# Single-residue swaps in a minibinder against bacterial PBS lyase

Target, bacterial PBS lyase: MPKLFSDRTKPAQCPFCRREILPPREIKGGQWFDFPGGYCACGAVFALDPTARNGGAVLLQAMLMACKGDMERVLGLSLETDYEEGHVHKYNDRTHQVEPQAFGTLYFIRLREEREAGEGDN

Starting minibinder: MSAKARKYIKRIIELLERMKADGSPPSEREHQMMVDAIAKALGPGKAGRDARRRMEEIGTSPKRLIAHLKTLLQ

Predicted complex (target, then binder):
């Protein structure tokens, strides 16, 4: 018998490859980066905006993580041509679940050069 | 100005518009990285020196940085 309310939560998954991600954590070299984040096996990086009030800063962190701290490379990239941007909304960082009432957003960046072989559908 | 400098300025404006909407300015380090990238792309002459001076005077305010950067695109 399905539970009427338990179906509202979902695992946190990479929007590019659909793998479940590990919980965001402090990024090594941490004095560079203010927000927790991580890496997906598909080559994507991600960072957490826990309050929905830091989106621009978290996006910039994710882009710098993808570009290994090189701002000139970040500024030279073109969306869709050089990298993909994805999001996981309504992320609860205490439970590591996607929930209707949660405020967190995970920002994902994947450089096209970092994609796994065979993921290029379309 | 060069195509590279124009691209960098447009990209920084895009990032700053998102930061303005969120009320979350760039960090001091992120600000300095933006300044360095634009000044370098504009070159060692007057344009690059003036851009560095003005962006450093403005600081981390997204609204003021956007306004200044847009004047450079004209």
């Amino acid at each position: 018998m399905p539970k009427l309310f338990s179906d509202r939560t979902k695992p946190a998954q990479c929007p590019f490859c659909r793998r479940e991600i590990l919980p965001p954590r402090e990024i090594k070299g941490g004095q560079w980066f203010d927000f927790p984040g991580g890496y997906c096996a598909c080559g994507a990086v991600f960072a957490l905006d826990p309050t929905a009030r830091n989106g621009g800063a978290v996006l910039l962190q994710a882009m710098l993580m993808a570009c290994k701290g090189d701002m000139e490379r970040v500024l030279g990239l073109s969306l869709e041509t050089d990298y993909e941007e994805g999001h996981v909304h309504k992320y609860n960082d205490r439970t590591h679940q996607v929930e209707p009432q949660a405020f967190g957003t995970l920002y994902f960046i994947r450089l096209r050069e970092e994609r796994e072989a065979g993921e290029g559908d379309n | 100005m060069s195509a590279k400098a124009r691209k960098y300025i447009k990209r920084i404006i895009e990032l700053l518009e998102r930061m303005k909407a969120d009320g979350s300015p760039p960090s001091e380090r992120e600000h300095q990285m933006m300044v360095d990238a634009i000044a370098k792309a504009l070159g060692p002459g007057k344009a690059g020196r003036d851009a560095r001076r003005r962006m450093e005077e403005i600081g981390t305010s997204p609204k003021r940085l956007i306004a200044h950067l847009k004047t450079l695109l004209q």

Every structure and binding outcome here is a prediction from a modeled interface, not a measurement.

## Y8K

The Y8K swap in the binder's first helix gives a large predicted loss against the starting design, which serves as the baseline. Y8 rests against target E72 and L75. Lysine still reaches L75 and forms a salt bridge with E72, so the loss suggests that a flexible chain and a charge pair cannot replace the broad surface of the aromatic ring.

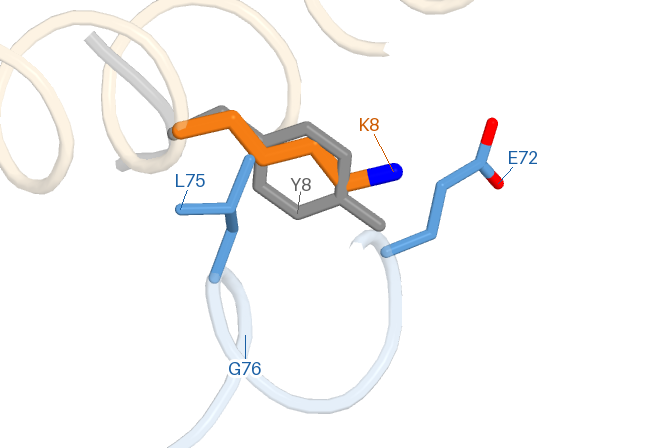
Y8K beside target E72, L75 and G76, with the old side chain in gray, the new one in orange and target residues in blue. Dashes in these pictures mark polar contacts in a single prediction; the text goes by what most predictions agree on, which may be fewer bonds.

## R11M

The R11M mutant ranks far worse than the baseline. From helix 1, R11 lies against target L75 and hydrogen-bonds to target Y83 and the backbone of L77. With methionine, the binder cannot be placed reliably. Methionine offers a long nonpolar chain but no hydrogen-bond donor, which is probably what this site misses.

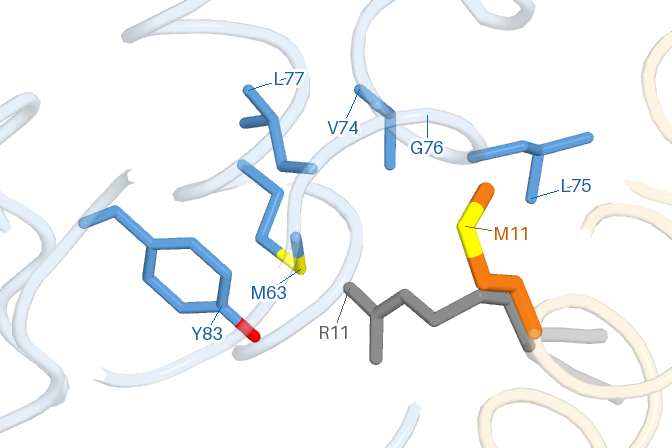
R11M laid onto the baseline pose, near target M63, L75, L77 and Y83.

## L15R

Predicted affinity is much lower with L15R. In the baseline, L15 of helix 1 only grazes a nonpolar patch formed by target L59, L60, M63 and L75. The mutant has no dependable binding geometry. A likely cause is the cost of bringing a long, charged side chain into surroundings that offer it little polar support.

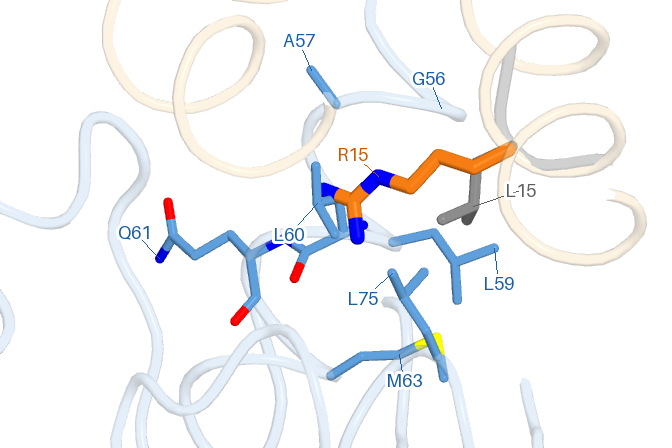
L15R superimposed on the baseline pose, among target residues including L59, L60, M63 and L75.

## R29P

R29P, in the binder's second helix, is predicted to be harmless, ranking about level with the baseline. Arginine leans on target W32, and proline contacts both W32 and Q31. Proline often disrupts helices, but its ring appears to be an adequate partner for the tryptophan here. The swap is not carried forward.

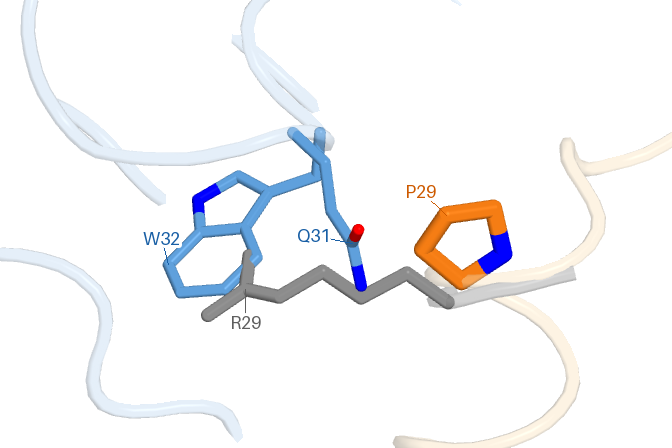
R29P next to target Q31 and W32.

## M19K

A large predicted loss follows from M19K. M19, in helix 1, covers target G56 and L60, whereas the lysine mutant leaves the binder's position uncertain. Because glycine has no side chain, a neighbor can approach the target helix closely at this point. That close, nonpolar fit plausibly suits methionine better than a charged amine that needs water around it.

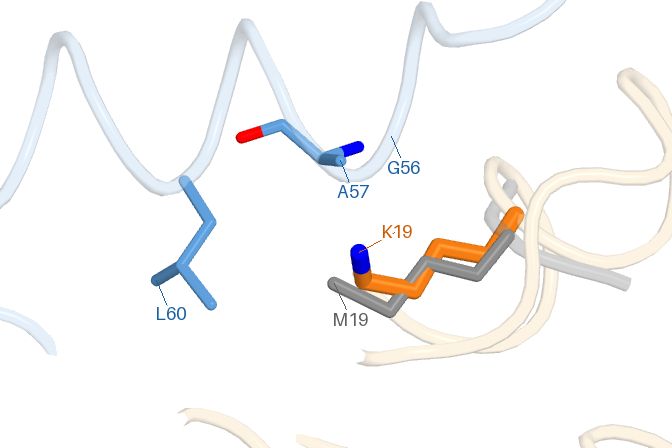
M19K with target G56, A57 and L60.

## A37L

The A37L mutant ranks worse, so the baseline keeps its alanine. A37, in helix 2, scarcely reaches target M71, E72 and L75, while leucine makes fuller contact with M71 and L75. Binder R29 also gains a salt bridge to target D34, and binder M33 meets target W32.

Against this, binder R11 loses its hydrogen bond to the target L77 backbone, and binder M19 and K40 lose their packing against target L60 and E72, respectively. The local improvement may be outweighed by these shifts elsewhere.

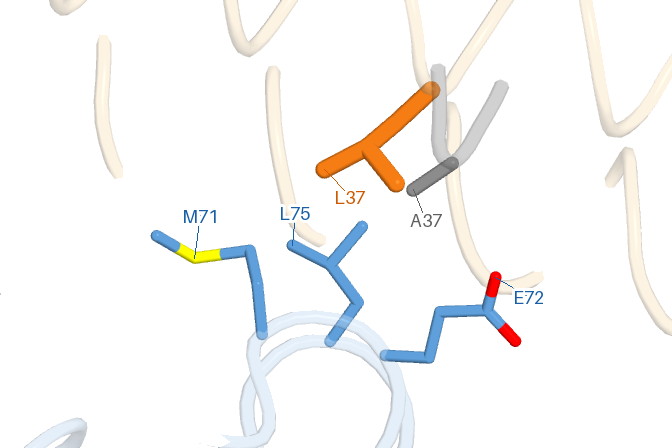
A37L facing target M71, E72 and L75.

## Y8E

Y8E is predicted to be very harmful. The tyrosine that lies across target E72 and L75 is gone, and no trustworthy complex emerges. Glutamate could be repelled by E72, but lysine also fares badly at this position. Removal of the ring is therefore the simpler explanation for both results.

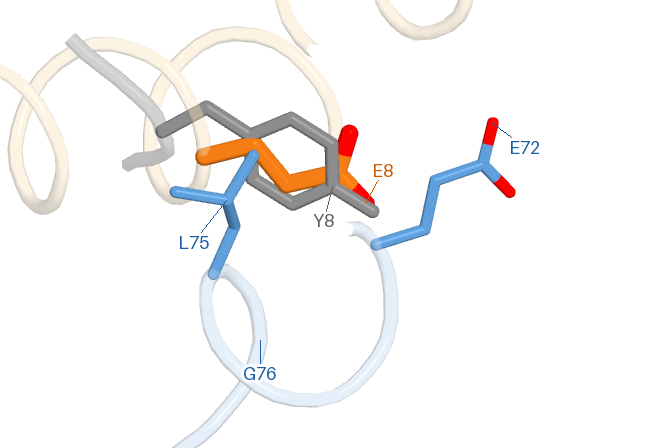
Y8E near target E72, L75 and G76.

## K40E

Reversing a charge in helix 2 with K40E makes predicted affinity far lower. K40 lies alongside target E72 and forms a salt bridge with it, while the mutant places two negative charges close together. A new contact between binder M33 and target W32 apparently does little to offset the change from attraction to repulsion.

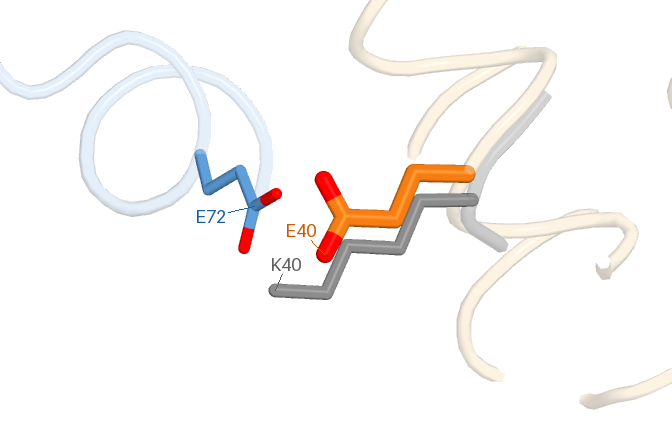
K40E opposite target E72.

## L15A

L15A brings a large predicted loss. Although leucine touches target L59, L60, M63 and L75 only lightly, trimming it to a methyl group leaves the binder without a reliable placement. Taken with L15R, this suggests that the position needs both nonpolar character and enough bulk. Leucine may also support the binder's own fold, which its target contacts would not reveal.

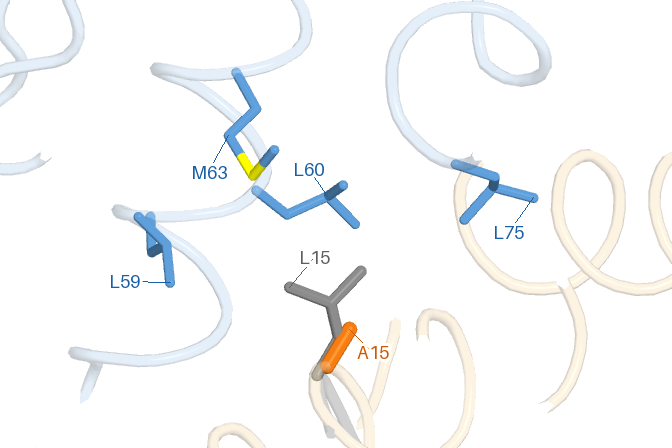
L15A overlaid on the baseline pose, with target L59, L60, M63 and L75.

## R29N

Predicted affinity is essentially unchanged by R29N, and the baseline retains arginine. Asparagine sits against target W32 just as arginine does, despite being shorter and neutral. As with proline, preserving some contact with the tryptophan seems sufficient, with no evident need for a positive charge.

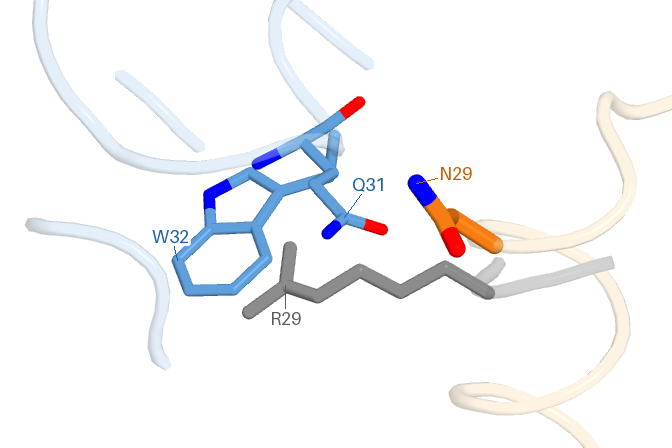
R29N alongside target Q31 and W32.

## R11L

With R11L, the design ranks far below the baseline. Leucine could in principle take over arginine's contact with target L75, but its side chain cannot hydrogen-bond to target Y83 or the L77 backbone. The modeled complex is unreliable, as it is with methionine, which supports the inference that nonpolar contact alone is insufficient here.

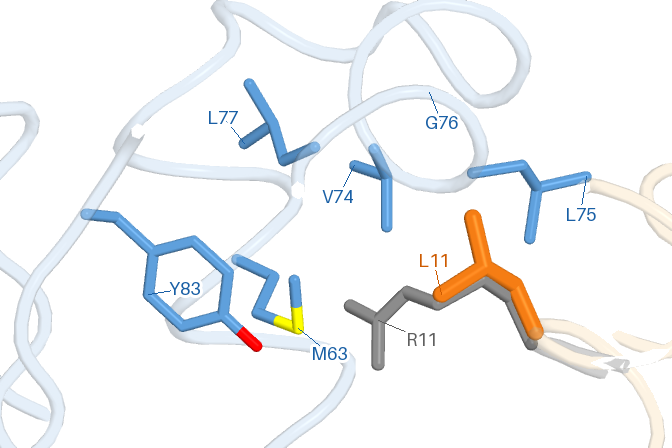
R11L placed on the baseline pose, near target M63, L75, L77 and Y83.

## S24D

S24D, in the loop between the binder's first two helices, is predicted to be harmful. Serine nestles against target N54 and hydrogen-bonds to it. Aspartate gives up both interactions and only brushes target F35, R53 and A57, forming no salt bridge with the arginine. A small hydroxyl that can both donate and accept hydrogen bonds probably fits this target loop better than a carboxylate.

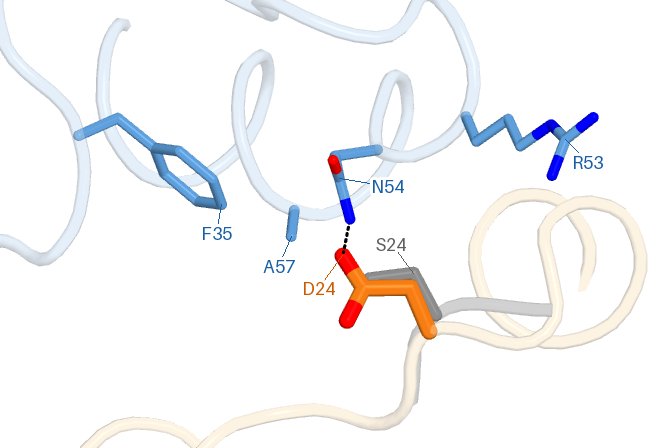
S24D among target F35, R53, N54 and A57.

## K40H

The K40H mutant shows a large predicted loss. Lysine's salt bridge to target E72 gives way to a complex whose arrangement is uncertain. Histidine is shorter and mostly uncharged at neutral pH. Together with K40E, the result suggests that avoiding repulsion is not enough and that E72 needs a positive partner within reach.

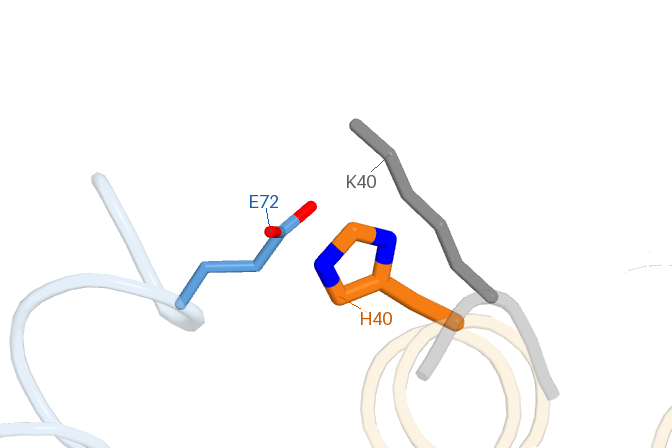
K40H laid onto the baseline pose beside target E72.

## A37H

A37H yields a predicted gain and becomes the new baseline. Where alanine makes only marginal contact, histidine settles against target M71 and L75. Elsewhere, binder L15 engages target M63, binder S24 hydrogen-bonds to the target R53 backbone, and binder R29 forms a salt bridge with target D34. Binder K7 loses its hydrogen bond to the target G76 backbone, and binder M19 and E30 lose contact with target L60.

Leucine reaches the same two target residues yet ranks worse, so filling the space cannot be the whole explanation. The flat, partly polar ring may fit better, but the contacts do not clearly account for the difference.

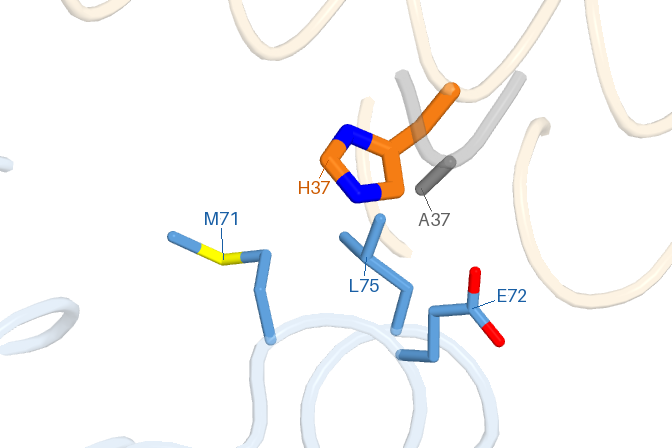
A37H facing target M71, E72 and L75.

## R11K

Predicted affinity is higher when R11K is added to the A37H baseline, and both swaps are carried forward. In this background, arginine contacts target M63, L75 and Y83 but hydrogen-bonds only to Y83. Lysine lies against target M63, L75 and L77, keeps the Y83 bond and adds one to the L77 backbone.

Unlike methionine and leucine, lysine retains a charged hydrogen-bond donor at its tip. Its compact amine may reach both partners more easily than arginine's wide guanidinium group does in this setting.

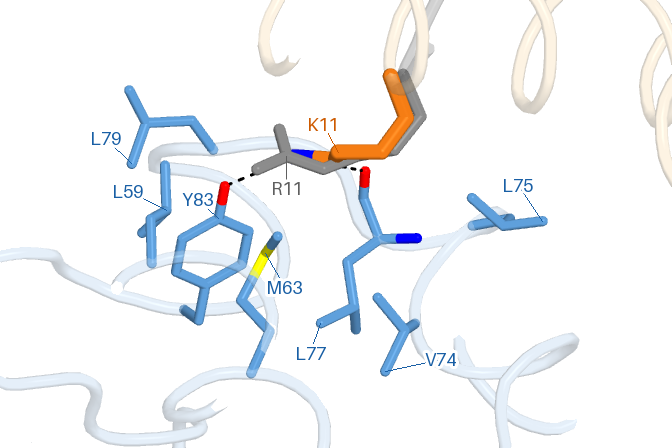
R11K surrounded by target residues including M63, L75, L77 and Y83.

## P25R

The loop swap P25R ranks about the same as the new baseline and is not kept. Proline has no consistent target contact, and arginine merely skims target A57. Binder K7 and Y8 gain hydrogen bonds to the target G76 backbone and E72, respectively, and binder M19 regains target L60. Meanwhile, binder K11 loses its packing against target L77, as does binder L15 against target L59 and L60. These shifts may roughly cancel.

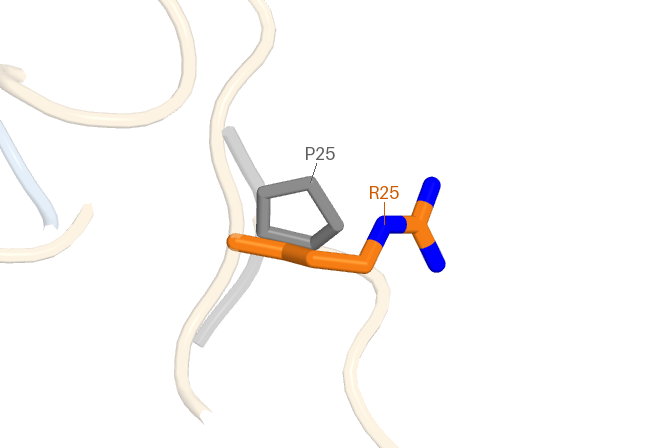
P25R with the old binder laid onto the new pose and no target residue close enough to be drawn.

## K11L

K11L is predicted to be strongly harmful. It removes the amine that bonds to target Y83 and the L77 backbone, and the binder no longer adopts a credible bound position. Leucine thus ranks poorly whether it replaces arginine or lysine, pointing again to a need for a polar, positively charged tip.

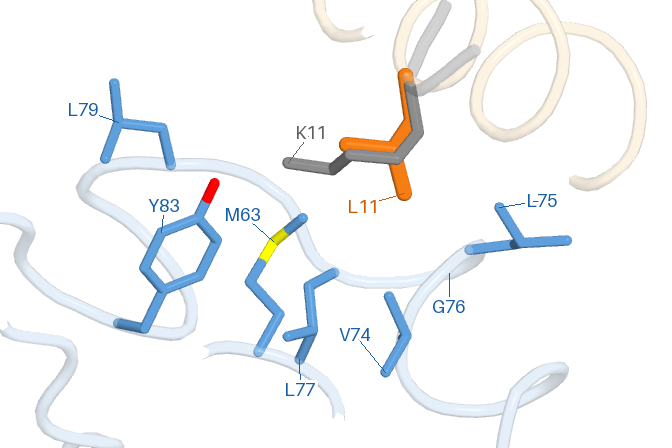
K11L superimposed on the baseline pose, near target M63, L75, L77 and Y83.

## I12A

Shortening a helix 1 side chain with I12A makes the design rank far worse. Isoleucine presses against target L75, which alanine hardly reaches. Binder L15 also loses its packing against target L59 and L60, and binder S24 loses its bond to the target R53 backbone.

New polar links appear, from binder K4 and Y8 to target E72 and from binder K7 to the target G76 backbone. They seem unable to compensate for the loosened nonpolar center of the interface.

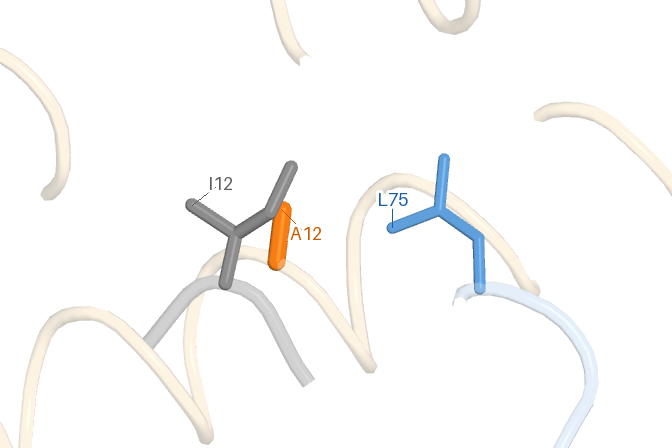
I12A next to target L75.

## R29V

R29V produces neither a clear predicted gain nor a loss, leaving the baseline as it is. Here arginine contacts target Q31 and W32, hydrogen-bonds to the Q31 backbone and forms a salt bridge with target D34. Valine keeps only the packing against Q31 and W32. The polar interactions therefore appear to add little, perhaps because water competes for them.

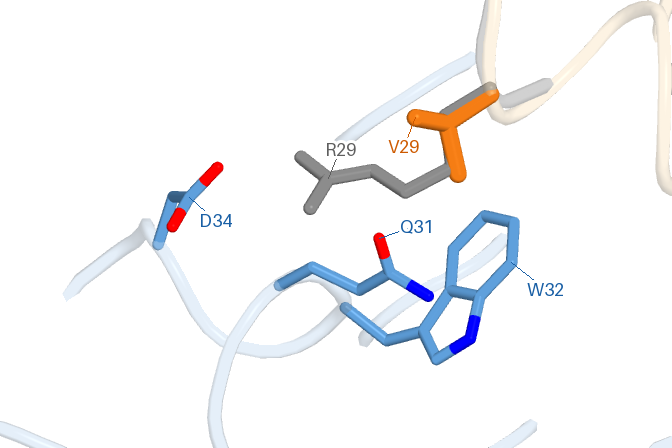
R29V with target Q31, W32 and D34.

## Final design: A37H and R11K

The best design combines A37H and R11K, and its predicted affinity is far higher than that of the start. Its interface is modeled with confidence.

Final minibinder: MSAKARKYIKKIIELLERMKADGSPPSEREHQMMVDHIAKALGPGKAGRDARRRMEEIGTSPKRLIAHLKTLLQ

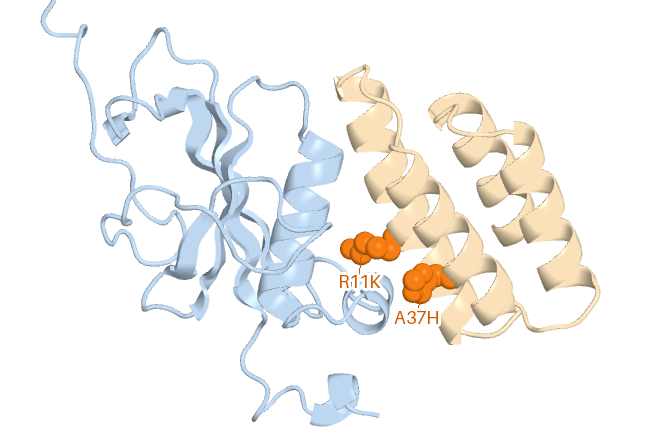
The whole final complex, with the target in pale blue, the binder in pale orange and the changed side chains, K11 and H37, as orange spheres.

## What the predictions favor against this target

The predictions favor a binder that covers the target's nonpolar helical surface, from G56, L59 and L60 through M63 to M71 and L75. On the binder, this calls for an aromatic ring at position 8 and substantial nonpolar side chains at 12, 15 and 19. At 37, histidine is preferred to both alanine and leucine.

Specific polar partners border this surface. Binder position 11 needs a long, positive hydrogen-bond donor for target Y83 and the L77 backbone, with lysine ranking best when H37 is present. Position 40 favors lysine opposite target E72, and position 24 favors serine over aspartate beside target R53 and N54. Binder R18 pairs with target E85, and binder D22 bonds to the backbone of target G55 and G56, although no swap tests either. Positions 25 and 29 tolerate the substitutions tried.

The changes to avoid are charges at binder positions 8, 15 or 19, truncation at 12 or 15, a purely nonpolar side chain at 11, and loss of the positive charge at 40. In these predictions, an extra salt bridge does not make up for weaker coverage of the surface around target L75.